Interviewer: A tryptophan on a helix near the target's N-terminus lies against several binder side chains. The target is an IrrE N-terminal-like domain-containing protein from Candidatus Azambacteria, and the design is an 88-residue minibinder.

Target: MPREKRDRKLSSGDWLVNWFFRRCIQILRSEEWQIQMKPNLRLRHEGEQRSEVLCGMTDFGNNIIYLNPSRRKHPTSDDLAKTLVHELAHILFNSSEDDKFVSHRNIYQIEKIWDRFSENQRKALLSFIPKKYRQKK

Starting binder: SDDKVVYKIIRKYLSEKSAKEFLKILKENGVDDKIFEKISKNKDALQWVKIFAKKLKETLKEGEEPTPEMIKQLASFVAEGLIDIVNN

Folding the sequences together gives this model.
């Protein structure tokens, strides 16, 4: 299917939602970033004995988006795609030279745009996750 | 007033007309004087306004103004987030 035809079907009619969706897709289609599924994605804070298990992580040093496929962290495929959007928000909003890092609180608030995506927009974002990890509801 | 702090942030990226409309929509969506006071003291709230005003500017062609509908939709979302940030 031609890319232009498929992209036109991925509209919600809400300008803000469509704008954010297109920016997310643009990042994913650029192939500048890799998605890696990482079971037991862990972050150990310096000096701590326990590590924290994360839902996702953005590695700006290597241009990798890590997603934890664990069903405990992501009971449904939509949860996993929503985490992908969260990590894409880090990329989208922290590329400006003039900005301090956007706080996690603000990234969480941006993630709420996910709730306004159409079903087709959500499916399109999920299609960037390997089929092995796309679980049915 | 404390809404001037928010206005100045928006005005860095948008025309006077668009910034006034943005601010108007914030007020219409529940950002009252009490909320503006809290915003003026909250770094996350100020950042929230800045990141969306800046991104709106970046999507516009040089000299292009956002439409009223673009401002309505963006500022409504920004208002929702501002209220959530300062009350949590």
């Amino acid at each position: 299917m031609p890319r232009e035809k498929r992209d036109r079907k991925l509209s919600s009619g809400d300008w803000l939602v469509n704008w954010f969706f297109r920016r997310c897709i643009q990042i994913l289609r650029s192939e500048e970033w890799q998605i890696q599924m990482k079971p037991n994605l862990r972050l150990r804070h310096e000096g701590e004995q326990r590590s924290e298990v994360l839902c996702g992580m953005t590695d700006f040093g290597n241009n990798i988006i890590y997603l934890n496929p664990s069903r405990r962290k992501h009971p449904t495929s939509d949860d996993l795609a929503k985490t992908l959007v969260h990590e894409l928000a880090h990329i989208l909003f922290n590329s400006s030279e003039d900005d301090k890092f956007v706080s996690h609180r603000n990234i969480y608030q941006i993630e709420k745009i996910w709730d306004r995506f159409s079903e087709n927009q959500r499916k399109a974002l999920l299609s960037f996750i390997p089929k092995k990890y796309r679980q049915k509801k | 007033s404390d809404d001037k702090v928010v206005y100045k942030i928006i005005r860095k990226y948008l025309s006077e007309k668009s910034a006034k409309e943005f601010l108007k929509i914030l007020k219409e969506n529940g950002v009252d004087d009490k909320i503006f006071e809290k915003i003026s003291k909250n770094k996350d709230a100020l950042q929230w306004v800045k990141i969306f005003a800046k991104k709106l500017k970046e999507t516009l062609k040089e000299g292009e103004e956002p439409t009223p509908e673009m401002i309505k939709q963006l500022a409504s979302f920004v208002a929702e987030g501002l209220i959530d940030i300062v009350n949590n």

Designer: The binder meets the site mainly through its fourth and fifth helices. All structures and binding effects here come from computation, not measurement.

Interviewer: Is the variant with D3E, Q73S, L74V and G81A worse at binding than the start?

Designer: No, it's predicted to be better, and becomes the running best. Ser73 keeps glutamine's hydrogen bond to the target's Leu16 backbone and adds one to Asp14. Position 74 shifts from target Leu16 to Trp15, and Ala81 rests on target Gln109, which glycine only grazes. Position 3 makes no lasting contact. No single edit can take the credit.

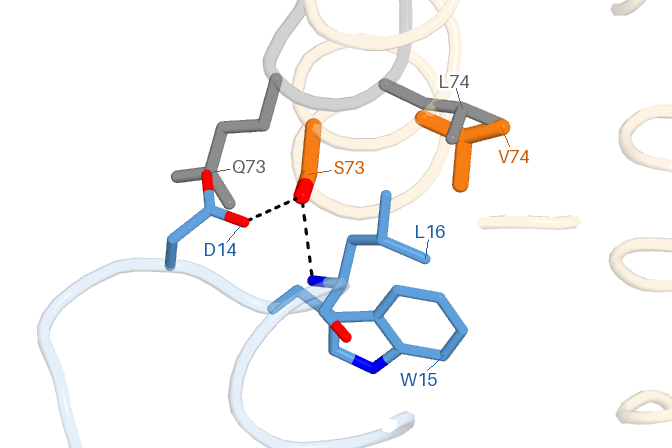
Q73S and L74V beside target Asp14, Trp15 and Leu16, with old side chains gray, new ones orange and target residues blue. Here and below, any dashes link polar atoms that lie close in one sampled model; the text follows the consensus of the predictions, so the two can differ.

Interviewer: If you tried S73N, what would you anticipate?

Designer: A steep decline in predicted binding. No reliable pose emerges, so asparagine's contacts are unknown. Serine's hydrogen bonding near target Asp14 may need a particular geometry. Size alone seems insufficient, since the start accommodates glutamine.

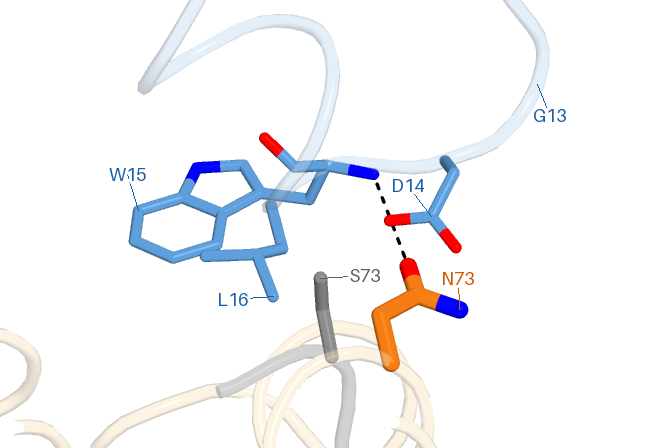
S73N near target Asp14, Trp15 and Leu16.

Interviewer: I need a binder at least as good as the running best. Does Q47Y with F52M clear that bar?

Designer: Yes, it roughly matches it in the predictions, but isn't kept. Tyr47 trades a hydrogen bond to the target's Asp98 backbone for packing against Phe101 and Val102. Met52 touches target Leu16 and Phe93, as phenylalanine does.

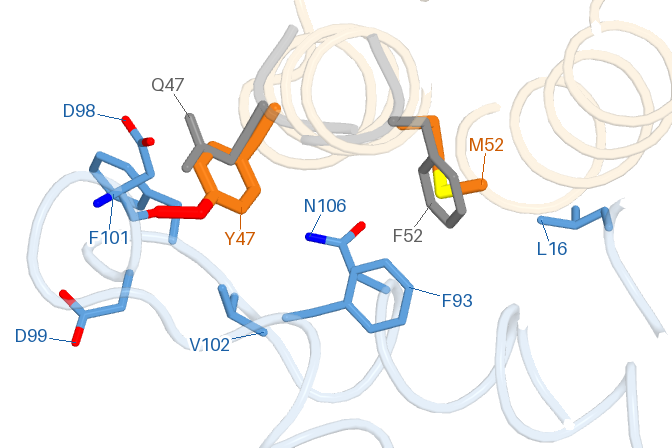
Q47Y and F52M with target Leu16, Phe93, Asp98, Phe101 and Val102.

Interviewer: What's the verdict on T59L, E80W, D84Y and I85E?

Designer: Unfavourable, with much weaker predicted binding. Leu59 still meets target Trp15 and Trp19, and Glu85 gains a salt bridge to target Arg105. But Trp80 loses the bridge to target Arg116, and Tyr84 the hydrogen bond to target Gln109. Bulky rings may suit this polar stretch poorly, though no edit is isolated.

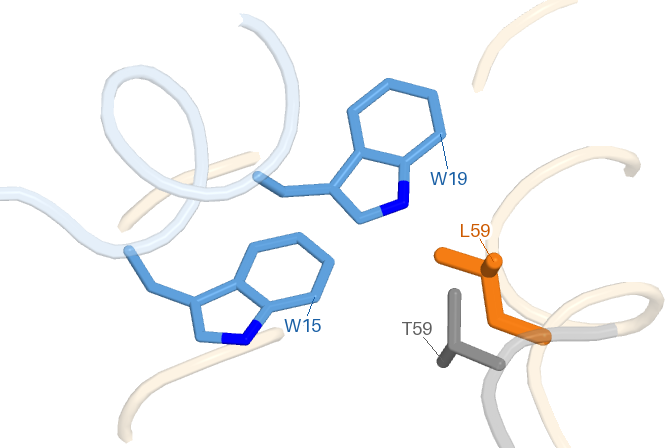
T59L against target Trp15 and Trp19.

Interviewer: Is the I51Y, M70V, E80D and A81Y variant worse than the running best?

Designer: Yes, it's modelled as worse. Tyr51 and Val70 stay on target Phe93 and Trp15 respectively, while the shorter Asp80 no longer reaches target Arg116. Tyr81 adds contacts with target Arg105 and Asn106, but the binder's Trp48 loses its hydrogen bond to that asparagine. Extra contacts need not mean a better fit.

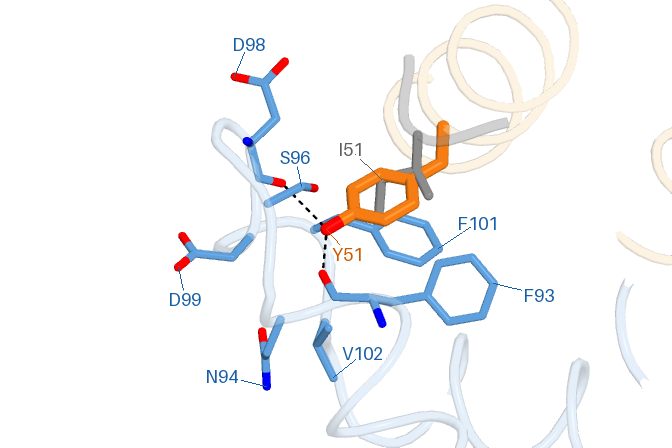
I51Y near target Phe93, Phe101 and Val102.

Interviewer: What would you expect from W48V, S73W, D84H and I85D?

Designer: A large computed decline, with no trustworthy pose. The edits replace side chains that hydrogen-bond to target Asn106, Asp14 and Gln109. Valine might leave a hollow and tryptophan might crowd its neighbours, but that is inference.

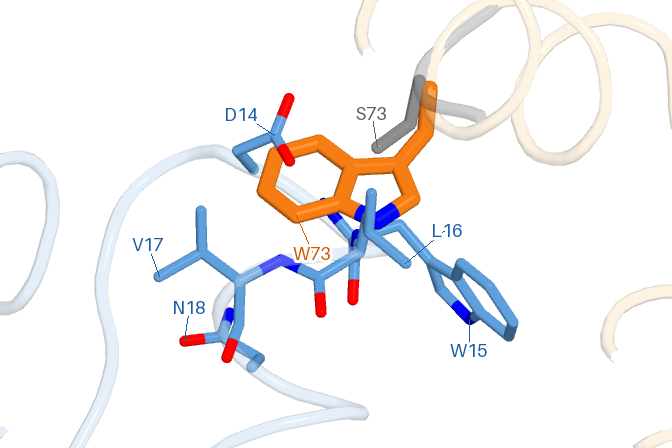
S73W laid onto the earlier design's pose, beside target Asp14, Trp15 and Leu16.

Interviewer: Does F52Y at least equal the running best?

Designer: No, its predicted binding falls short. Tyrosine keeps the contacts with target Leu16 and Phe93, so those don't explain it. Perhaps its hydroxyl sheds water beside these hydrophobic residues without finding a hydrogen-bond partner.

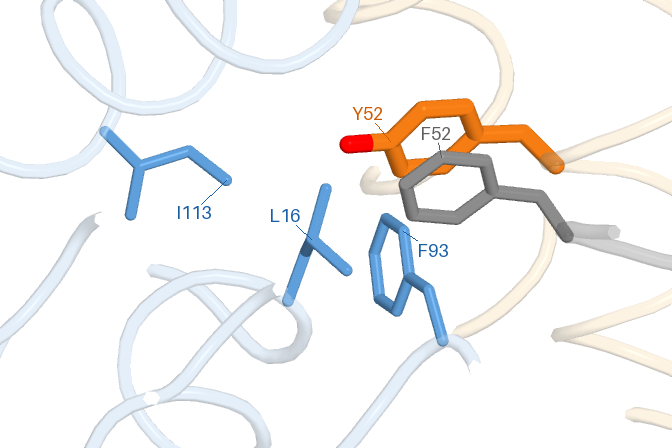
F52Y with target Leu16, Phe93 and Ile113.

Interviewer: What's the verdict on F52M alone?

Designer: Favourable: predicted binding improves, and this is the new running best. Methionine also meets target Leu16 and Phe93, and its flexible chain may settle there more easily than a ring. Binder Asp44 and Gln47 gain hydrogen bonds to target Asn106 and the Phe101 backbone respectively. This suggests Q47Y cancels the benefit in the earlier pairing.

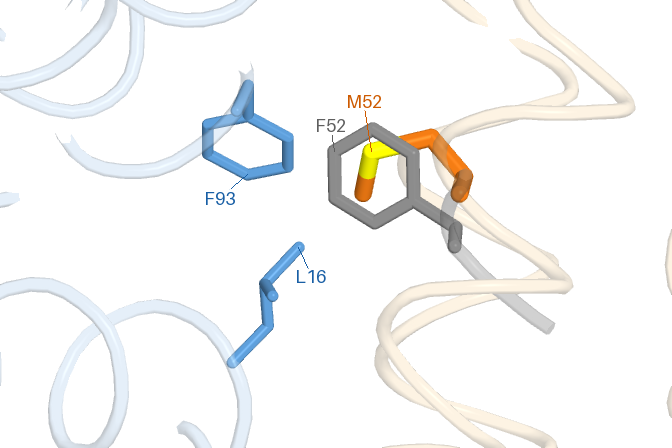
F52M against target Leu16 and Phe93.

Interviewer: Is D84N with N88D worse than the running best?

Designer: No, they're computed to be comparable, and the running best stays. Asn84 gives up the hydrogen bond to target Gln109 and the salt bridge to Lys112, and Asp88 loses the hydrogen bond to target Arg105. These links may add little because water competes for them.

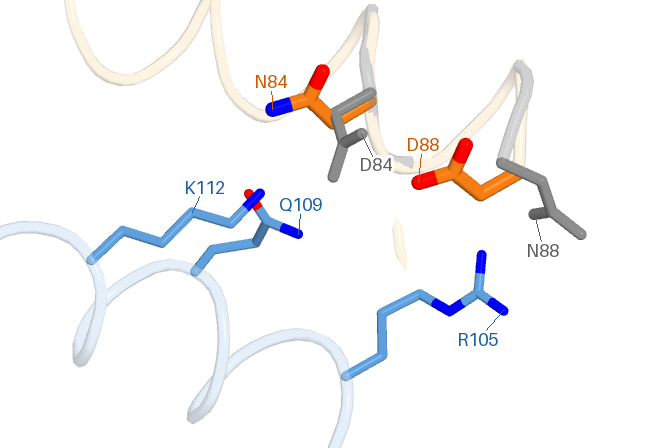
D84N and N88D near target Arg105, Gln109 and Lys112.

Interviewer: If you tried W48V with S73M, what would happen?

Designer: Binding is expected to drop sharply. The variant can't be placed with confidence. In the running best, Trp48 covers target Asn106, Gln109 and Ile110, while Ser73 bonds to target Asp14 and the Leu16 backbone. Either replacement could be responsible.

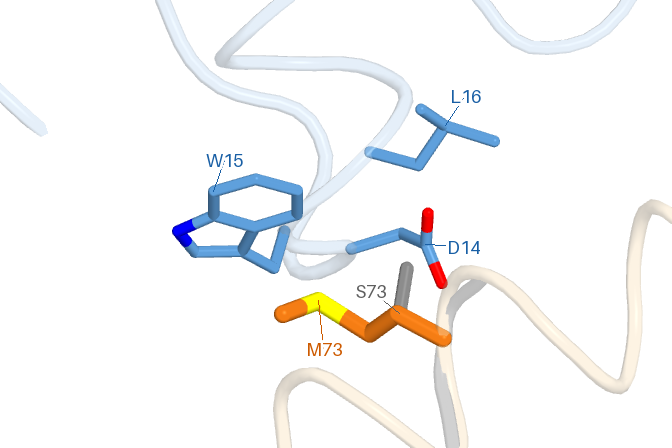
S73M laid onto the earlier design's pose, near target Asp14, Trp15 and Leu16.

Interviewer: Does Q47T hold level with the running best?

Designer: No, it's predicted to fall short. Gln47 hydrogen-bonds to the target's backbone at Phe101 and Ser103, and to Asn106, while lying against Val102. Threonine merely brushes target Asn106. It probably lacks the reach of glutamine, whose terminal amide both donates and accepts hydrogen bonds.

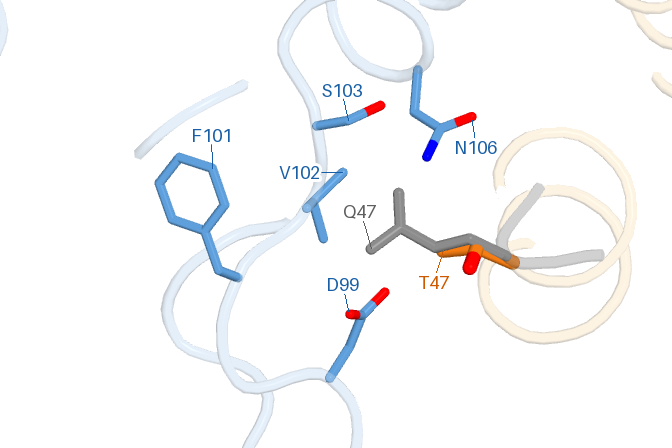
Q47T with target Phe101, Val102, Ser103 and Asn106.

Interviewer: How do you judge Q47L with I85W?

Designer: Unfavourably: modelled binding weakens. Leucine's side chain can't make glutamine's hydrogen bonds, and binder Asp44 loses its own to target Ser103 and Asn106. Trp85 shifts its packing from target Gln109 to Arg105. The lost polar network is a plausible cause, given Q47T.

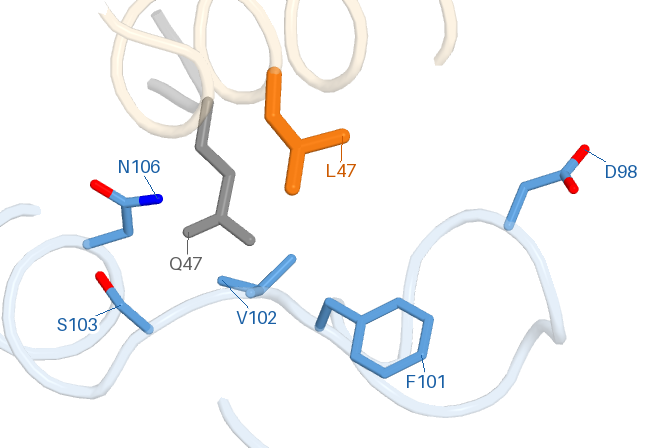
Q47L near target Asp98, Val102, Ser103 and Asn106.

Interviewer: Is the variant with Q47L, I51M, K55I and D84T worse than the running best?

Designer: Yes, it's predicted to be worse. Leu47 again forfeits the hydrogen bonds. Ile55 touches target Trp15 and Trp19 but loses lysine's bond to the Leu92 backbone. Met51 moves from target Val102 to Phe93 and Phe101, and Thr84 keeps only packing on target Gln109. The new hydrophobic contacts apparently don't repay the polar losses.

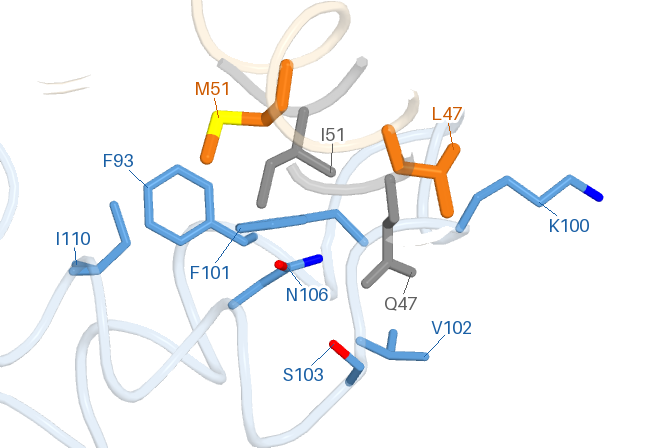
Q47L and I51M with target Phe93, Lys100, Phe101 and Val102.

Interviewer: What would you anticipate from V74A?

Designer: A decline in computed binding. Valine leans on target Trp15, whereas alanine makes no lasting contact. Valine's branches probably supply the reach needed to cover that ring.

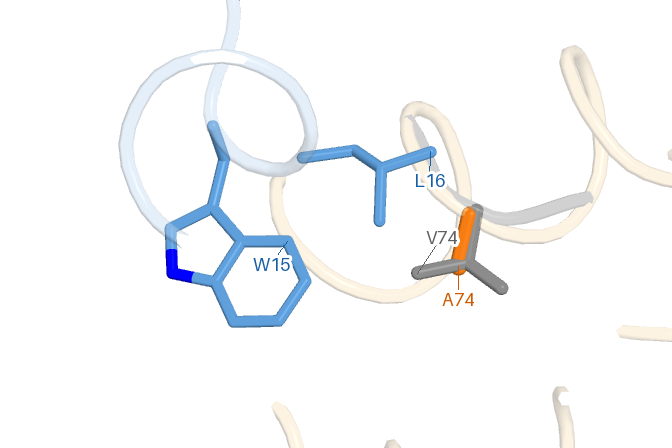
V74A beside target Trp15 and Leu16.

Interviewer: Is D84L at least as good as the running best?

Designer: Yes, it's predicted to about match it, though it isn't carried forward. Leucine only skims target Gln109 and Lys112, losing aspartate's hydrogen bond and salt bridge. As with Asn84, those links look dispensable.

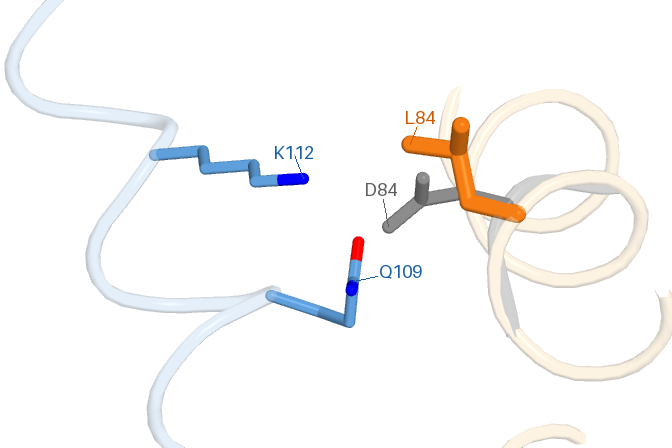
D84L near target Gln109 and Lys112.

Interviewer: What's the verdict on E80A?

Designer: Neutral. Predicted binding is essentially unchanged, and Glu80 stays. Alanine removes the salt bridge to target Arg116, so that loss alone is unlikely to explain the declines in the variants containing E80W or E80D.

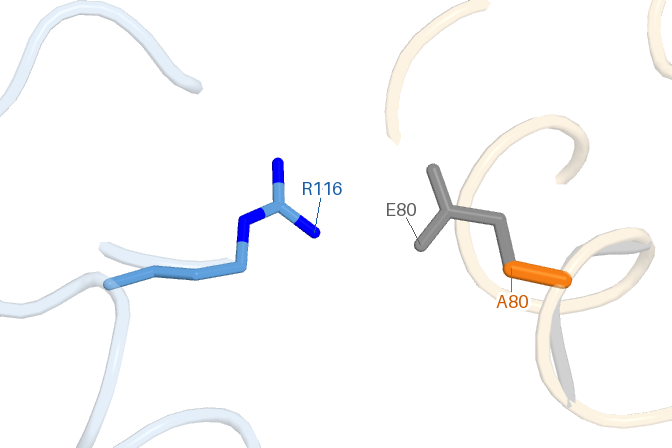
E80A near target Arg116.

Interviewer: Is W48M with T59A worse than the running best?

Designer: No, it's modelled as better, and becomes the running best. Met48 stays against target Asn106 and Gln109 but leaves Ile110, and Ala59 keeps target Trp15 but leaves Trp19. Meanwhile, binder Ile51 gains contact with target Phe93, and binder Asp84 with target Gln109 through packing. Smaller side chains may let the helices seat better, though neither edit is tested alone.

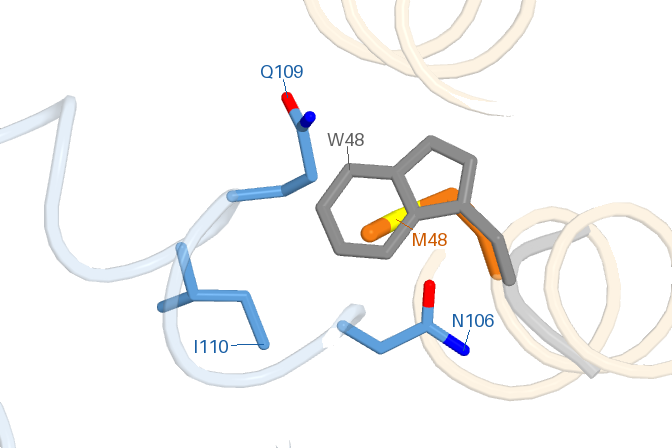
W48M with target Asn106, Gln109 and Ile110.

Interviewer: And if you tried D44E, Q47F, A81Y and D84A?

Designer: I'd expect weaker binding. Glu44 adds a salt bridge to target Arg105, and Tyr81 a hydrogen bond to target Asn106. But Phe47 retains only the packing on target Val102, and Ala84 loses contact. Removing glutamine's hydrogen bonds is again a likely contributor.

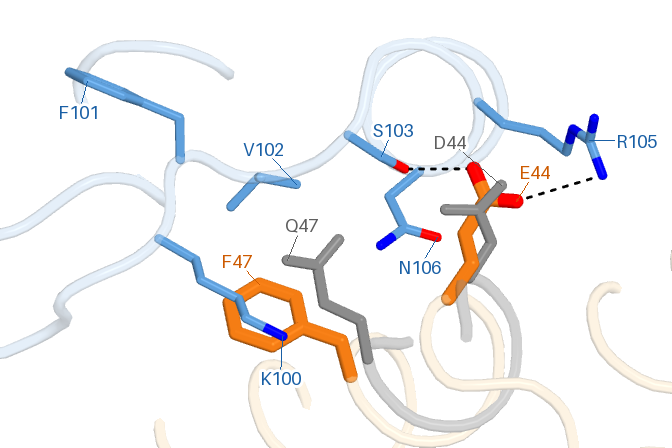
Q47F and D44E near target Phe101, Val102, Ser103, Arg105 and Asn106.

Interviewer: Which design comes out best overall?

Designer: The one carrying D3E, W48M, F52M, T59A, Q73S, L74V and G81A. It's predicted to bind far better than the start, with a confidently modelled interface.

Final binder: SDEKVVYKIIRKYLSEKSAKEFLKILKENGVDDKIFEKISKNKDALQMVKIMAKKLKEALKEGEEPTPEMIKSVASFVAEALIDIVNN

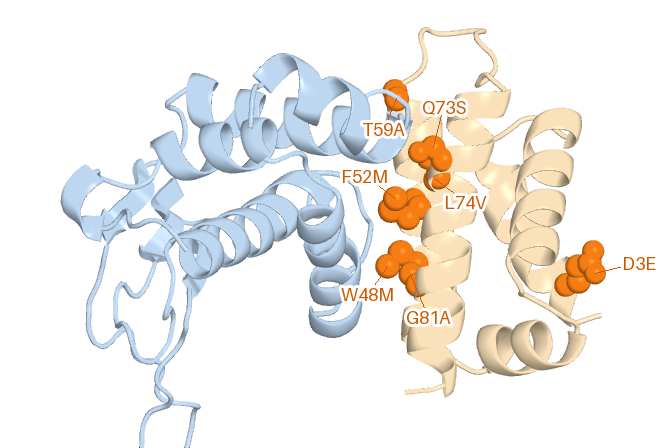
The whole final complex, with the target pale blue, the binder pale orange and side chains that differ from the start as orange spheres.

Interviewer: So what does this target want from a binder?

Designer: The predictions favour hydrophobic cover for target Trp15, supplied by binder Leu56, Ala59, Met70 and Val74, with Ser73 hydrogen-bonding alongside. They favour flexible, nonpolar methionine at binder position 52, against target Leu16 and Phe93. Binder Met48 and Ala81 fit near target Gln109, though each arrives with other edits.

Along the target's loop, they favour the long amide of binder Gln47, supported by Asp44. Binder Lys50 and Lys54 pair with that loop's acidic residues, but their importance is untested. The salt bridges from binder positions 80 and 84 appear optional.

In the binder, the predictions argue against threonine or hydrophobic residues at 47, tyrosine at 52, asparagine at 73 and alanine at 74. Valine at 48, methionine or tryptophan at 73 and tyrosine at 81 also deserve caution, though that evidence comes only from combined edits.